# Shaping a minibinder against RsfS

The target is the ribosomal silencing factor RsfS from Bacillota: MSFELAKRIATILDDKKAQGIEVIDISGISQLADYFIICSGTSSTHVKALADEVEFQIGGKDCETGFHKEGYGSATWVLLDYRDVIVHIFFGETRDFYNLEHLWTDGKKIDWKNH

The starting design is a 94-residue helical minibinder: GEEELEEIIEKLIKPIFEVVKGDEEKKELLKSIIENYRQVLEEFPEEIRELILKDLIITLITLPGAYMSGSPKLIERVRKKGSKEELKEFYRNR

The two are predicted to dock like this:
């Protein structure tokens, strides 16, 4: 159930050209959610467009974070909370967060594409 | 490994405190969560500590977004899961 939701979201992001999409199974690590989806947009406008498209197609999210975050430099980032799936869409000065996707190269990353 | 995860956590902490700077309630919640994870790490064997550190990283990535959104549901979910009692229960059942 939550995997199919994560797969749908990742597919939407891929269709809209999000970069570096990773779907990570965190259910054995954290009580926060079952899946983490991390990706990047190429501009602040692209990040917002990605978030809007996911919201349009999926609906029913519990929260959405702001487009721009003070105190984090000029970082642009959006969090979408679908309870069992949490989506992070990054851009700009959030590069340190982006590098974190490499933490899970050893087996938590999901081959989410349809094959 | 565990050392690499700790380095990542140290790099995350400063930006997160900048996000909550000027809001004592959010700052105290963040401090409480970090302290609870540190205490829980001391109670579990090395095999579990890597999981606990990964969970802390997940929490540290998520909490600033929850604060920026002002989402009460996500903030409360993070608060509950980051309590010492809930952390110990979760990892004991592992």

The site spans a target loop carrying Ile29 to Leu32, strands bearing Phe36, Trp77, Leu79 and Asp81, and a helical stretch around Leu100. The binder lays helix 3 across it, flanked by helices 1, 4 and 5.

Every statement about binding rests on a computed assessment of a modelled interface, and nothing here is measured. Each trial changes the baseline, the best design so far.

## The Ile29 loop and the neighbouring strands

Trial 1. What happens on changing aspartate 55 to asparagine in binder helix 3?

Result: The variant is a better predicted binder and becomes the baseline. Asn55 keeps the hydrogen bond to target Ser30 and adds one to the backbone of target Ile29, while binder Tyr91 loses its bond there. An amide can donate hydrogen bonds where a carboxylate only accepts them, which plausibly suits this loop.

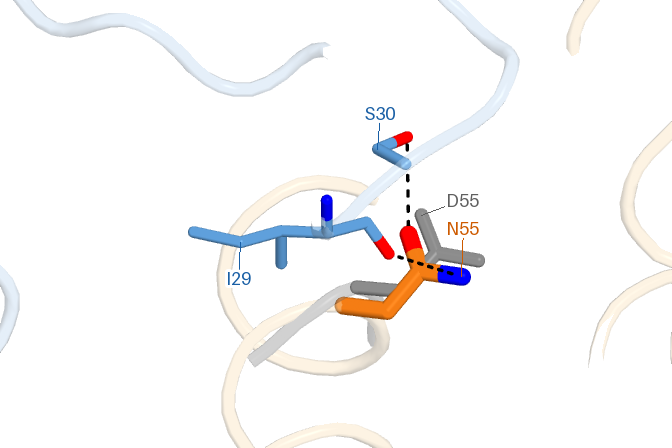
Aspartate 55 to asparagine beside target Ile29 and Ser30, with the old side chain gray, the new one orange and target residues blue. The close-ups each come from a single predicted structure, whose polar contacts are dashed; the description keeps to bonds found in a majority of the models.

Trial 2. What does serine 71 to leucine do in the loop after helix 3?

Result: It is predicted to impair binding severely. Ser71 only grazes target Gly66 and Leu79, and the variant has no reliable modelled placement, so contacts cannot explain the loss.

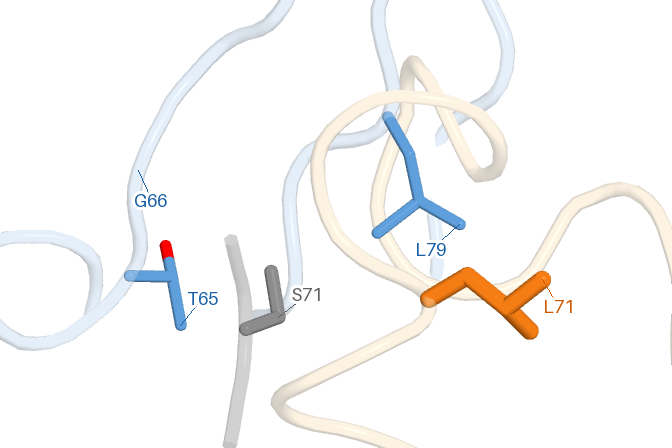
Serine 71 to leucine, overlaid on the baseline pose, near target Thr65, Gly66 and Leu79.

Trial 3. How does the design respond to glutamate 4 to aspartate, isoleucine 16 to leucine and arginine 77 to glutamine?

Result: It is predicted to bind more weakly. The helix 1 positions had only marginal contacts, but Arg77, in helix 4, made a salt bridge with target Asp81 and a hydrogen bond to the backbone of Leu32. Shorter, neutral glutamine makes neither, so it is the likeliest cause, though untested alone.

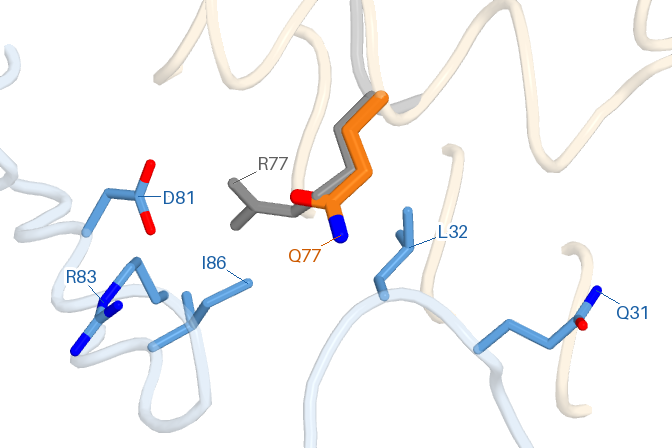
Arginine 77 to glutamine near target Leu32, Asp81 and Arg83.

Trial 4. What follows from serine 69 to threonine, tyrosine 91 to phenylalanine and arginine 94 to glutamine?

Result: Predicted binding is about the same, so the baseline stays. Thr69, ending helix 3, packs against target Glu64 to Gly66. Meanwhile Phe91 loses a faint contact with target Ile29, and Gln94 gives up arginine's hydrogen bond to the backbone of target Gly28. Gains and losses may cancel.

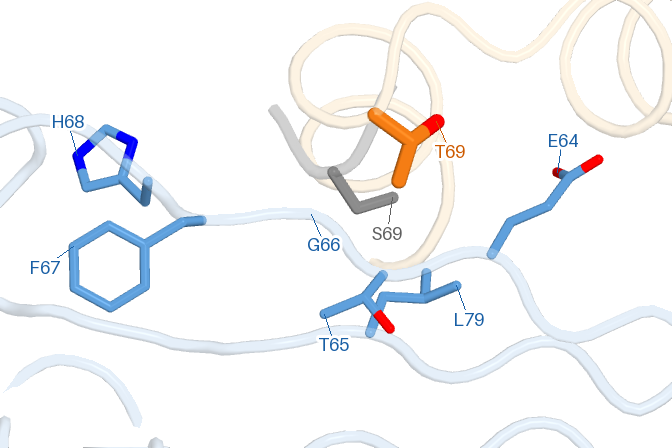
Serine 69 to threonine beside target Glu64, Thr65 and Gly66.

## Along binder helix 3

Trial 5. What comes of lysine 54 to proline, isoleucine 58 to tyrosine and arginine 77 to glutamate?

Result: This is a much poorer predicted binder, with no dependable pose. In the baseline, Lys54 pairs with target Asp106, Ile58 nestles among target Ile26, Ile29 and Phe36, and Arg77 pairs with target Asp81. Proline could disrupt the helix, tyrosine could crowd the hydrophobic patch, and glutamate could repel Asp81. Any of these might be responsible.

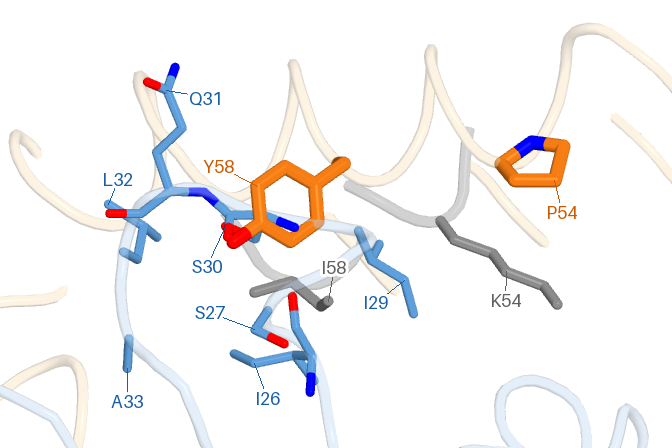
Isoleucine 58 to tyrosine and lysine 54 to proline, overlaid on the baseline pose, near target Ile26, Ile29 and Ser30.

Trial 6. What is the effect of leucine 51 to tyrosine, early in helix 3?

Result: The change leaves predicted binding essentially level and is not kept. Leu51 packs against target Ile29, whereas tyrosine merely brushes it and Gly28. That packing appears to count for little.

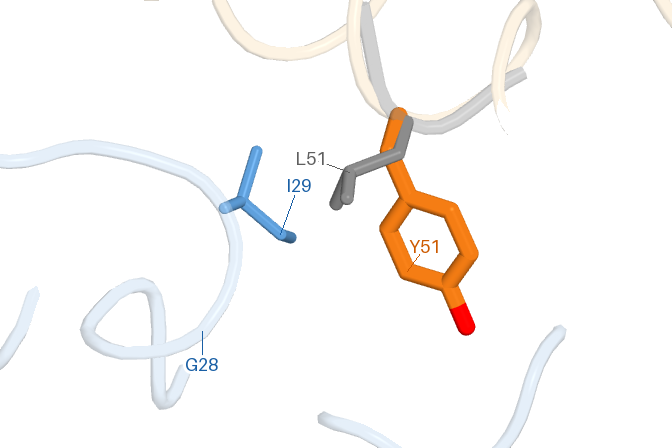
Leucine 51 to tyrosine near target Gly28 and Ile29.

Trial 7. How do lysine 54 to methionine, methionine 68 to tyrosine and phenylalanine 90 to asparagine fare?

Result: Together they are predicted to impair binding greatly. The model cannot place the variant confidently, so only the old contacts offer clues. Methionine cannot form Lys54's salt bridge, tyrosine adds bulk where Met68 meets target Trp77, and asparagine removes the helix 5 ring covering target Ile29 to Gln31. Their effects cannot be separated.

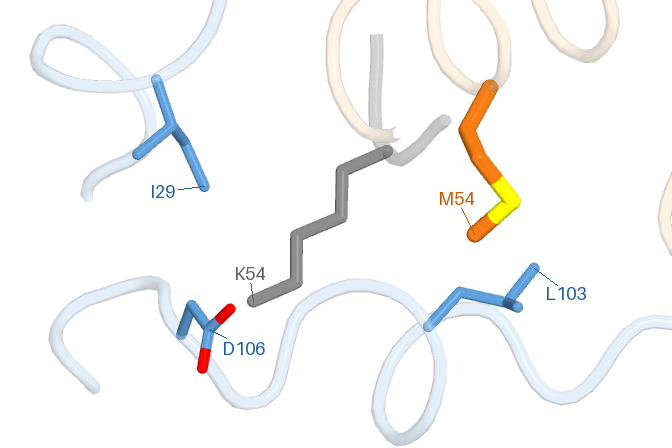
Lysine 54 to methionine near target Ile29, Leu103 and Asp106.

Trial 8. What about leucine 12 to threonine, leucine 51 to arginine and threonine 62 to alanine?

Result: The variant is predicted to bind more weakly. Thr12 still packs against target Tyr98, but Arg51 hardly reaches target Ile29, and Ala62 loses most of threonine's contact with target Leu32. Since trial 6 tolerated looser packing at 51, reduced cover over Leu32 is a reasonable suspect.

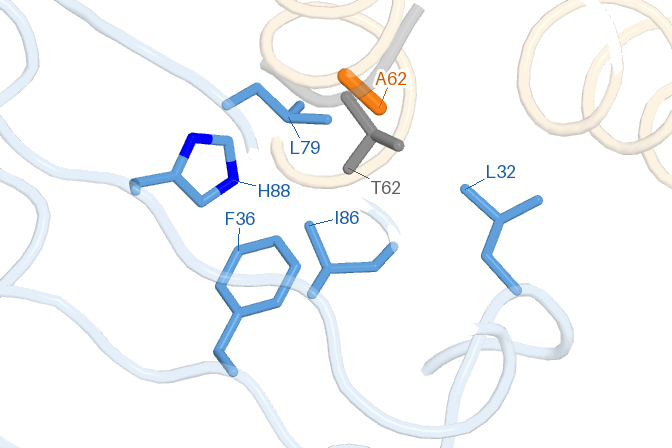
Threonine 62 to alanine near target Leu32, Phe36 and Leu79.

## The Trp77 and Tyr98 patch and the Gln31 edge

Trial 9. What do isoleucine 8 to lysine, proline 64 to isoleucine and phenylalanine 90 to tyrosine produce?

Result: They yield a better predicted binder, and all three enter the baseline. Lys8, in helix 1, trades packing on target His102 for a hydrogen bond to the backbone of Tyr98. Ile64 packs against target Trp77, where proline met Tyr72. Tyr90 keeps a ring on the target loop and adds a hydrogen bond to the backbone of Ser30. Each could contribute, and the gain comes despite losing Lys54's salt bridge.

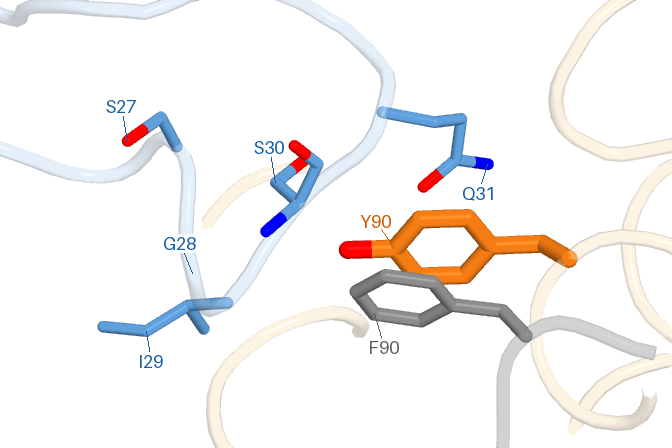
Phenylalanine 90 to tyrosine beside target Ile29, Ser30 and Gln31.

Trial 10. How does leucine 87 to lysine, in helix 5, affect the complex?

Result: It is predicted to impair binding. Leu87 just brushes target Gln31, and lysine makes no lasting contact. Elsewhere, binder Asn55 loses a hydrogen bond to Gln31, and binder Ile58 loses packing on target Ile26 and Ser30. The leucine may help hold its neighbours in position.

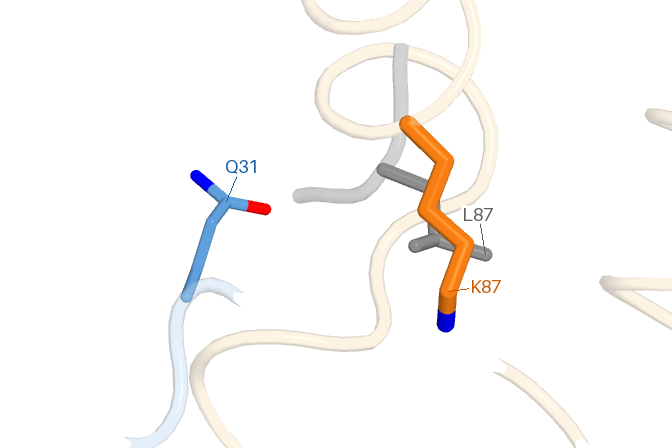
Leucine 87 to lysine near target Gln31.

Trial 11. What happens with isoleucine 57 to serine, serine 69 to proline and tyrosine 90 to phenylalanine?

Result: The design is predicted to bind far more weakly. Ser57 loses isoleucine's packing on target Leu103, and Pro69 loses serine's hydrogen bond to the backbone of target Leu79. Phe90 still covers the loop, without its hydrogen bond. Smaller hydrophobic cover and fewer backbone bonds may both contribute.

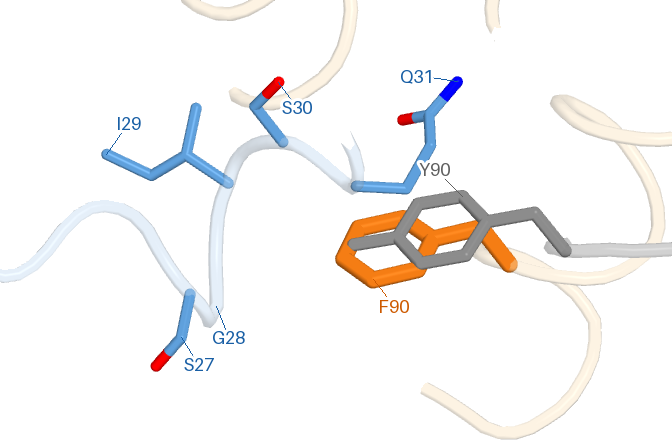
Tyrosine 90 to phenylalanine beside target Gly28, Ile29, Ser30 and Gln31.

Trial 12. What does isoleucine 61 to valine do in the middle of helix 3?

Result: Predicted binding is effectively unchanged, and isoleucine stays. Valine packs against the same target residues, Trp77, Tyr98 and Leu100, so either branched hydrophobic side chain seems to serve.

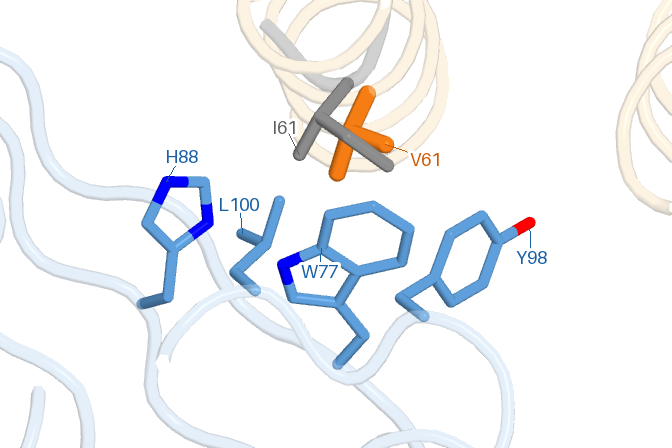
Isoleucine 61 to valine among target Trp77, Tyr98 and Leu100.

## Binder helices 3 and 4 over Leu79 and Leu32

Trial 13. What follows from glycine 65 to proline, late in helix 3?

Result: The variant is a comparable predicted binder and is not adopted. Proline packs against target Thr65, Trp77 and Leu79, where glycine made little contact. However, binder Thr59 and Leu74 lose packing on target Leu32 and Asp81 respectively, perhaps offsetting the gain.

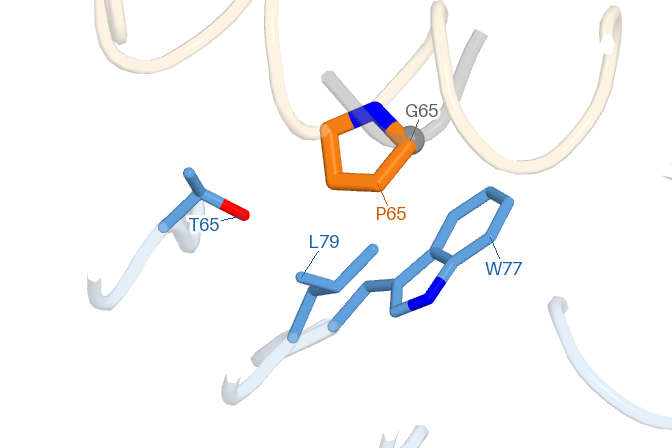
Glycine 65 to proline near target Thr65, Trp77 and Leu79.

Trial 14. How does the design take lysine 81 to glutamate, in helix 4?

Result: It is predicted to bind about as tightly, and lysine remains. Glutamate still packs against target Gln31 and Leu32, although a backbone hydrogen bond to Gln31 disappears. Charge seems unimportant here, perhaps because both side chains offer a stem to pack with.

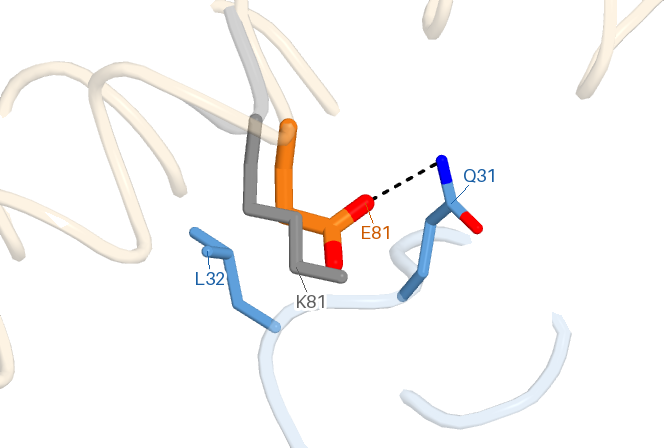
Lysine 81 to glutamate beside target Gln31 and Leu32.

Trial 15. What comes of leucine 74 to valine, lysine 81 to glutamine and glycine 82 to arginine?

Result: These helix 4 changes give a poorer predicted binder. Val74 keeps contact with target Asp81 but no longer reaches Leu79. Binder Gln81 only skims target Gln31 and Leu32, and Arg82 finds no steady partner. Looser packing along the helix is a plausible shared cause.

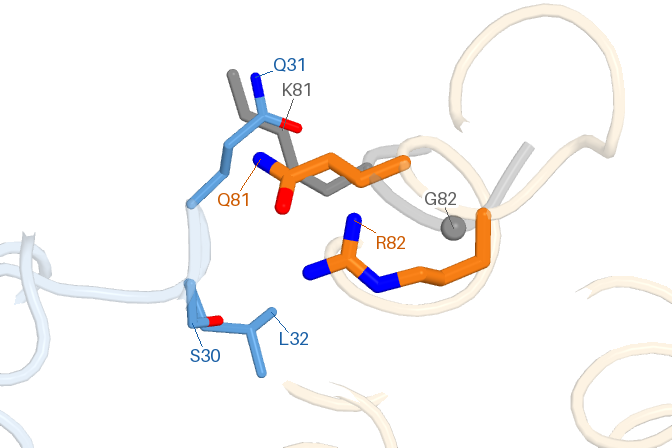
Lysine 81 to glutamine and glycine 82 to arginine near target Ser30, Gln31 and Leu32.

Trial 16. What is the effect of lysine 54 to phenylalanine, asparagine 55 to glutamine and arginine 77 to leucine?

Result: They are predicted to impair binding sharply. Phe54 gains packing on target Ile29, but the longer Gln55 loses asparagine's hydrogen bonds to target Ser30 and Gln31. Leu77 packs against target Leu32 and forfeits the salt bridge to Asp81. Added hydrophobic contact apparently cannot replace these polar links.

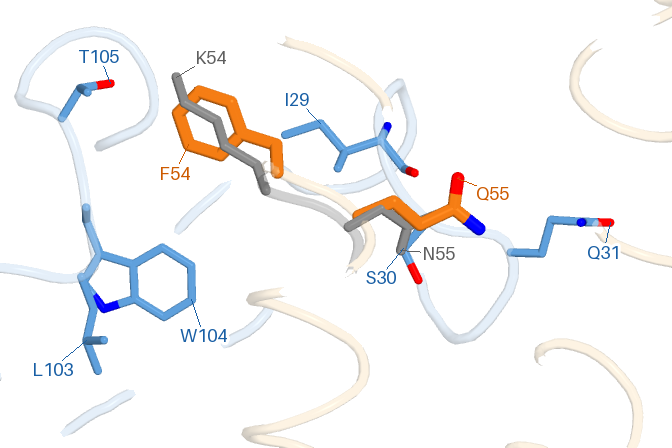
Lysine 54 to phenylalanine and asparagine 55 to glutamine near target Ile29, Ser30 and Gln31.

## The Phe97 helix and the two loop regions

Trial 17. What do proline 15 to arginine, serine 69 to asparagine and serine 71 to leucine produce?

Result: The variant is predicted to bind more tightly and becomes the baseline. Arg15 keeps proline's contact with target Phe97 and adds packing and a hydrogen bond with Tyr98. Asn69 bonds to the backbone of both target Trp77 and Leu79, where serine reached only Leu79. Leu71 packs against target Glu64, Thr65 and Leu79. The same leucine was heavily penalized in trial 2, so its effect appears to depend on the surrounding changes.

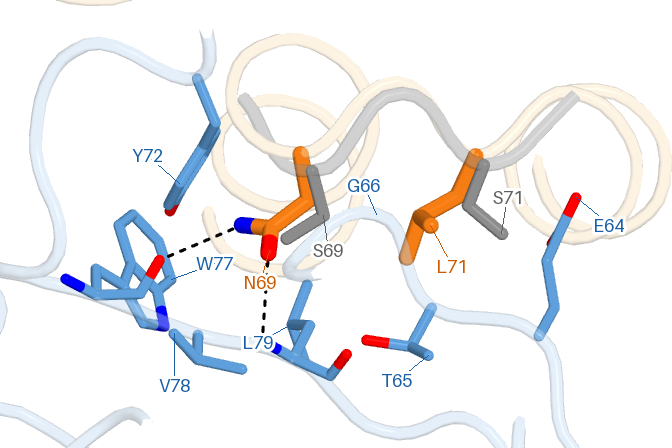
Serine 69 to asparagine and serine 71 to leucine near target Glu64, Thr65, Trp77 and Leu79.

Trial 18. How do arginine 15 to proline, isoleucine 58 to valine and tyrosine 90 to phenylalanine fare?

Result: Predicted binding holds roughly steady, and the baseline stands. Pro15 retains only target Phe97. Val58 keeps target Phe36 and Trp104 but loses Ile26, Ile29 and Ser30, while Phe90 packs without hydrogen bonding. This suggests that neither Arg15 nor Tyr90's hydroxyl is essential, and that trial 17 may owe more to positions 69 and 71.

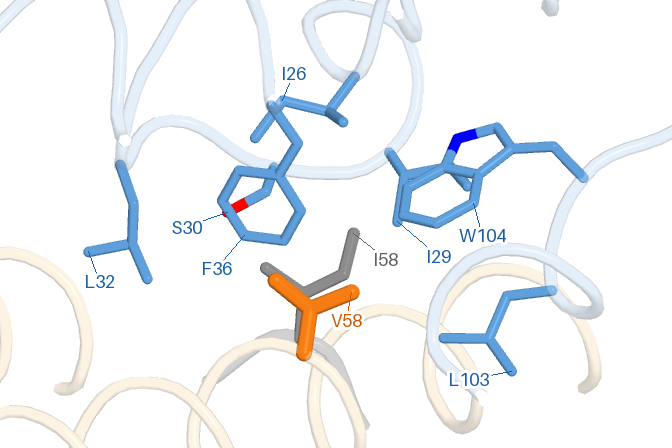
Isoleucine 58 to valine among target Ile26, Ile29, Phe36 and Trp104.

## What the RsfS surface asks for

The best design comes from trial 17 and carries the changes of trials 1, 9 and 17. It is a far better predicted binder than the start, with a confidently modelled interface.

Its sequence is: GEEELEEKIEKLIKRIFEVVKGDEEKKELLKSIIENYRQVLEEFPEEIRELILKNLIITLITLIGAYMNGLPKLIERVRKKGSKEELKEYYRNR

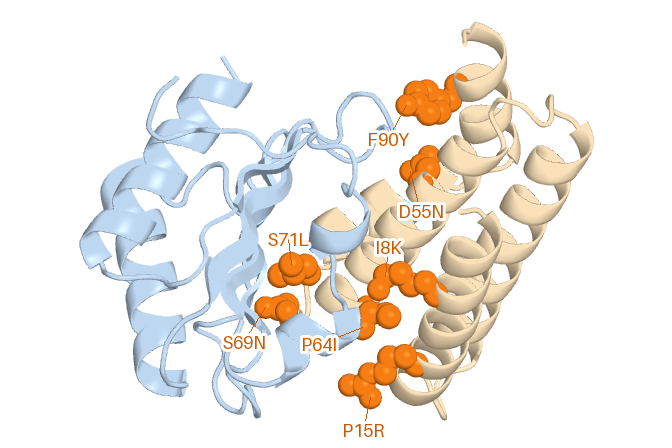
The final complex, with the target pale blue, the binder pale orange and side chains that differ from the start as orange spheres.

The predictions favor a hydrophobic face on binder helix 3. Ile57 covers target Leu103, Ile58 sits against target Phe36, and Ile61 and Ile64 meet target Trp77 and Tyr98. Valine is tolerated at 61 and, alongside other changes, at 58. Binder Thr62 and Leu74 extend the packing over target Leu32 and Leu79 respectively.

Around that face, they favor well-placed polar groups: asparagine at binder 55 for target Ser30, asparagine at 69 for the backbone of target Trp77 and Leu79, and arginine at 77 for target Asp81. Of these, only Asn55 is tested alone. An aromatic ring at binder 90 suits the target's Ile29 loop, and Lys8 offers a backbone link to target Tyr98.

They disfavor lysine at binder 87, and leucine at 71 as a lone early change. Every variant replacing Arg77 or Lys54, or shrinking binder positions 57, 62 or 74, is also a poorer predicted binder, although each carries other changes, so these are cautions rather than isolated effects.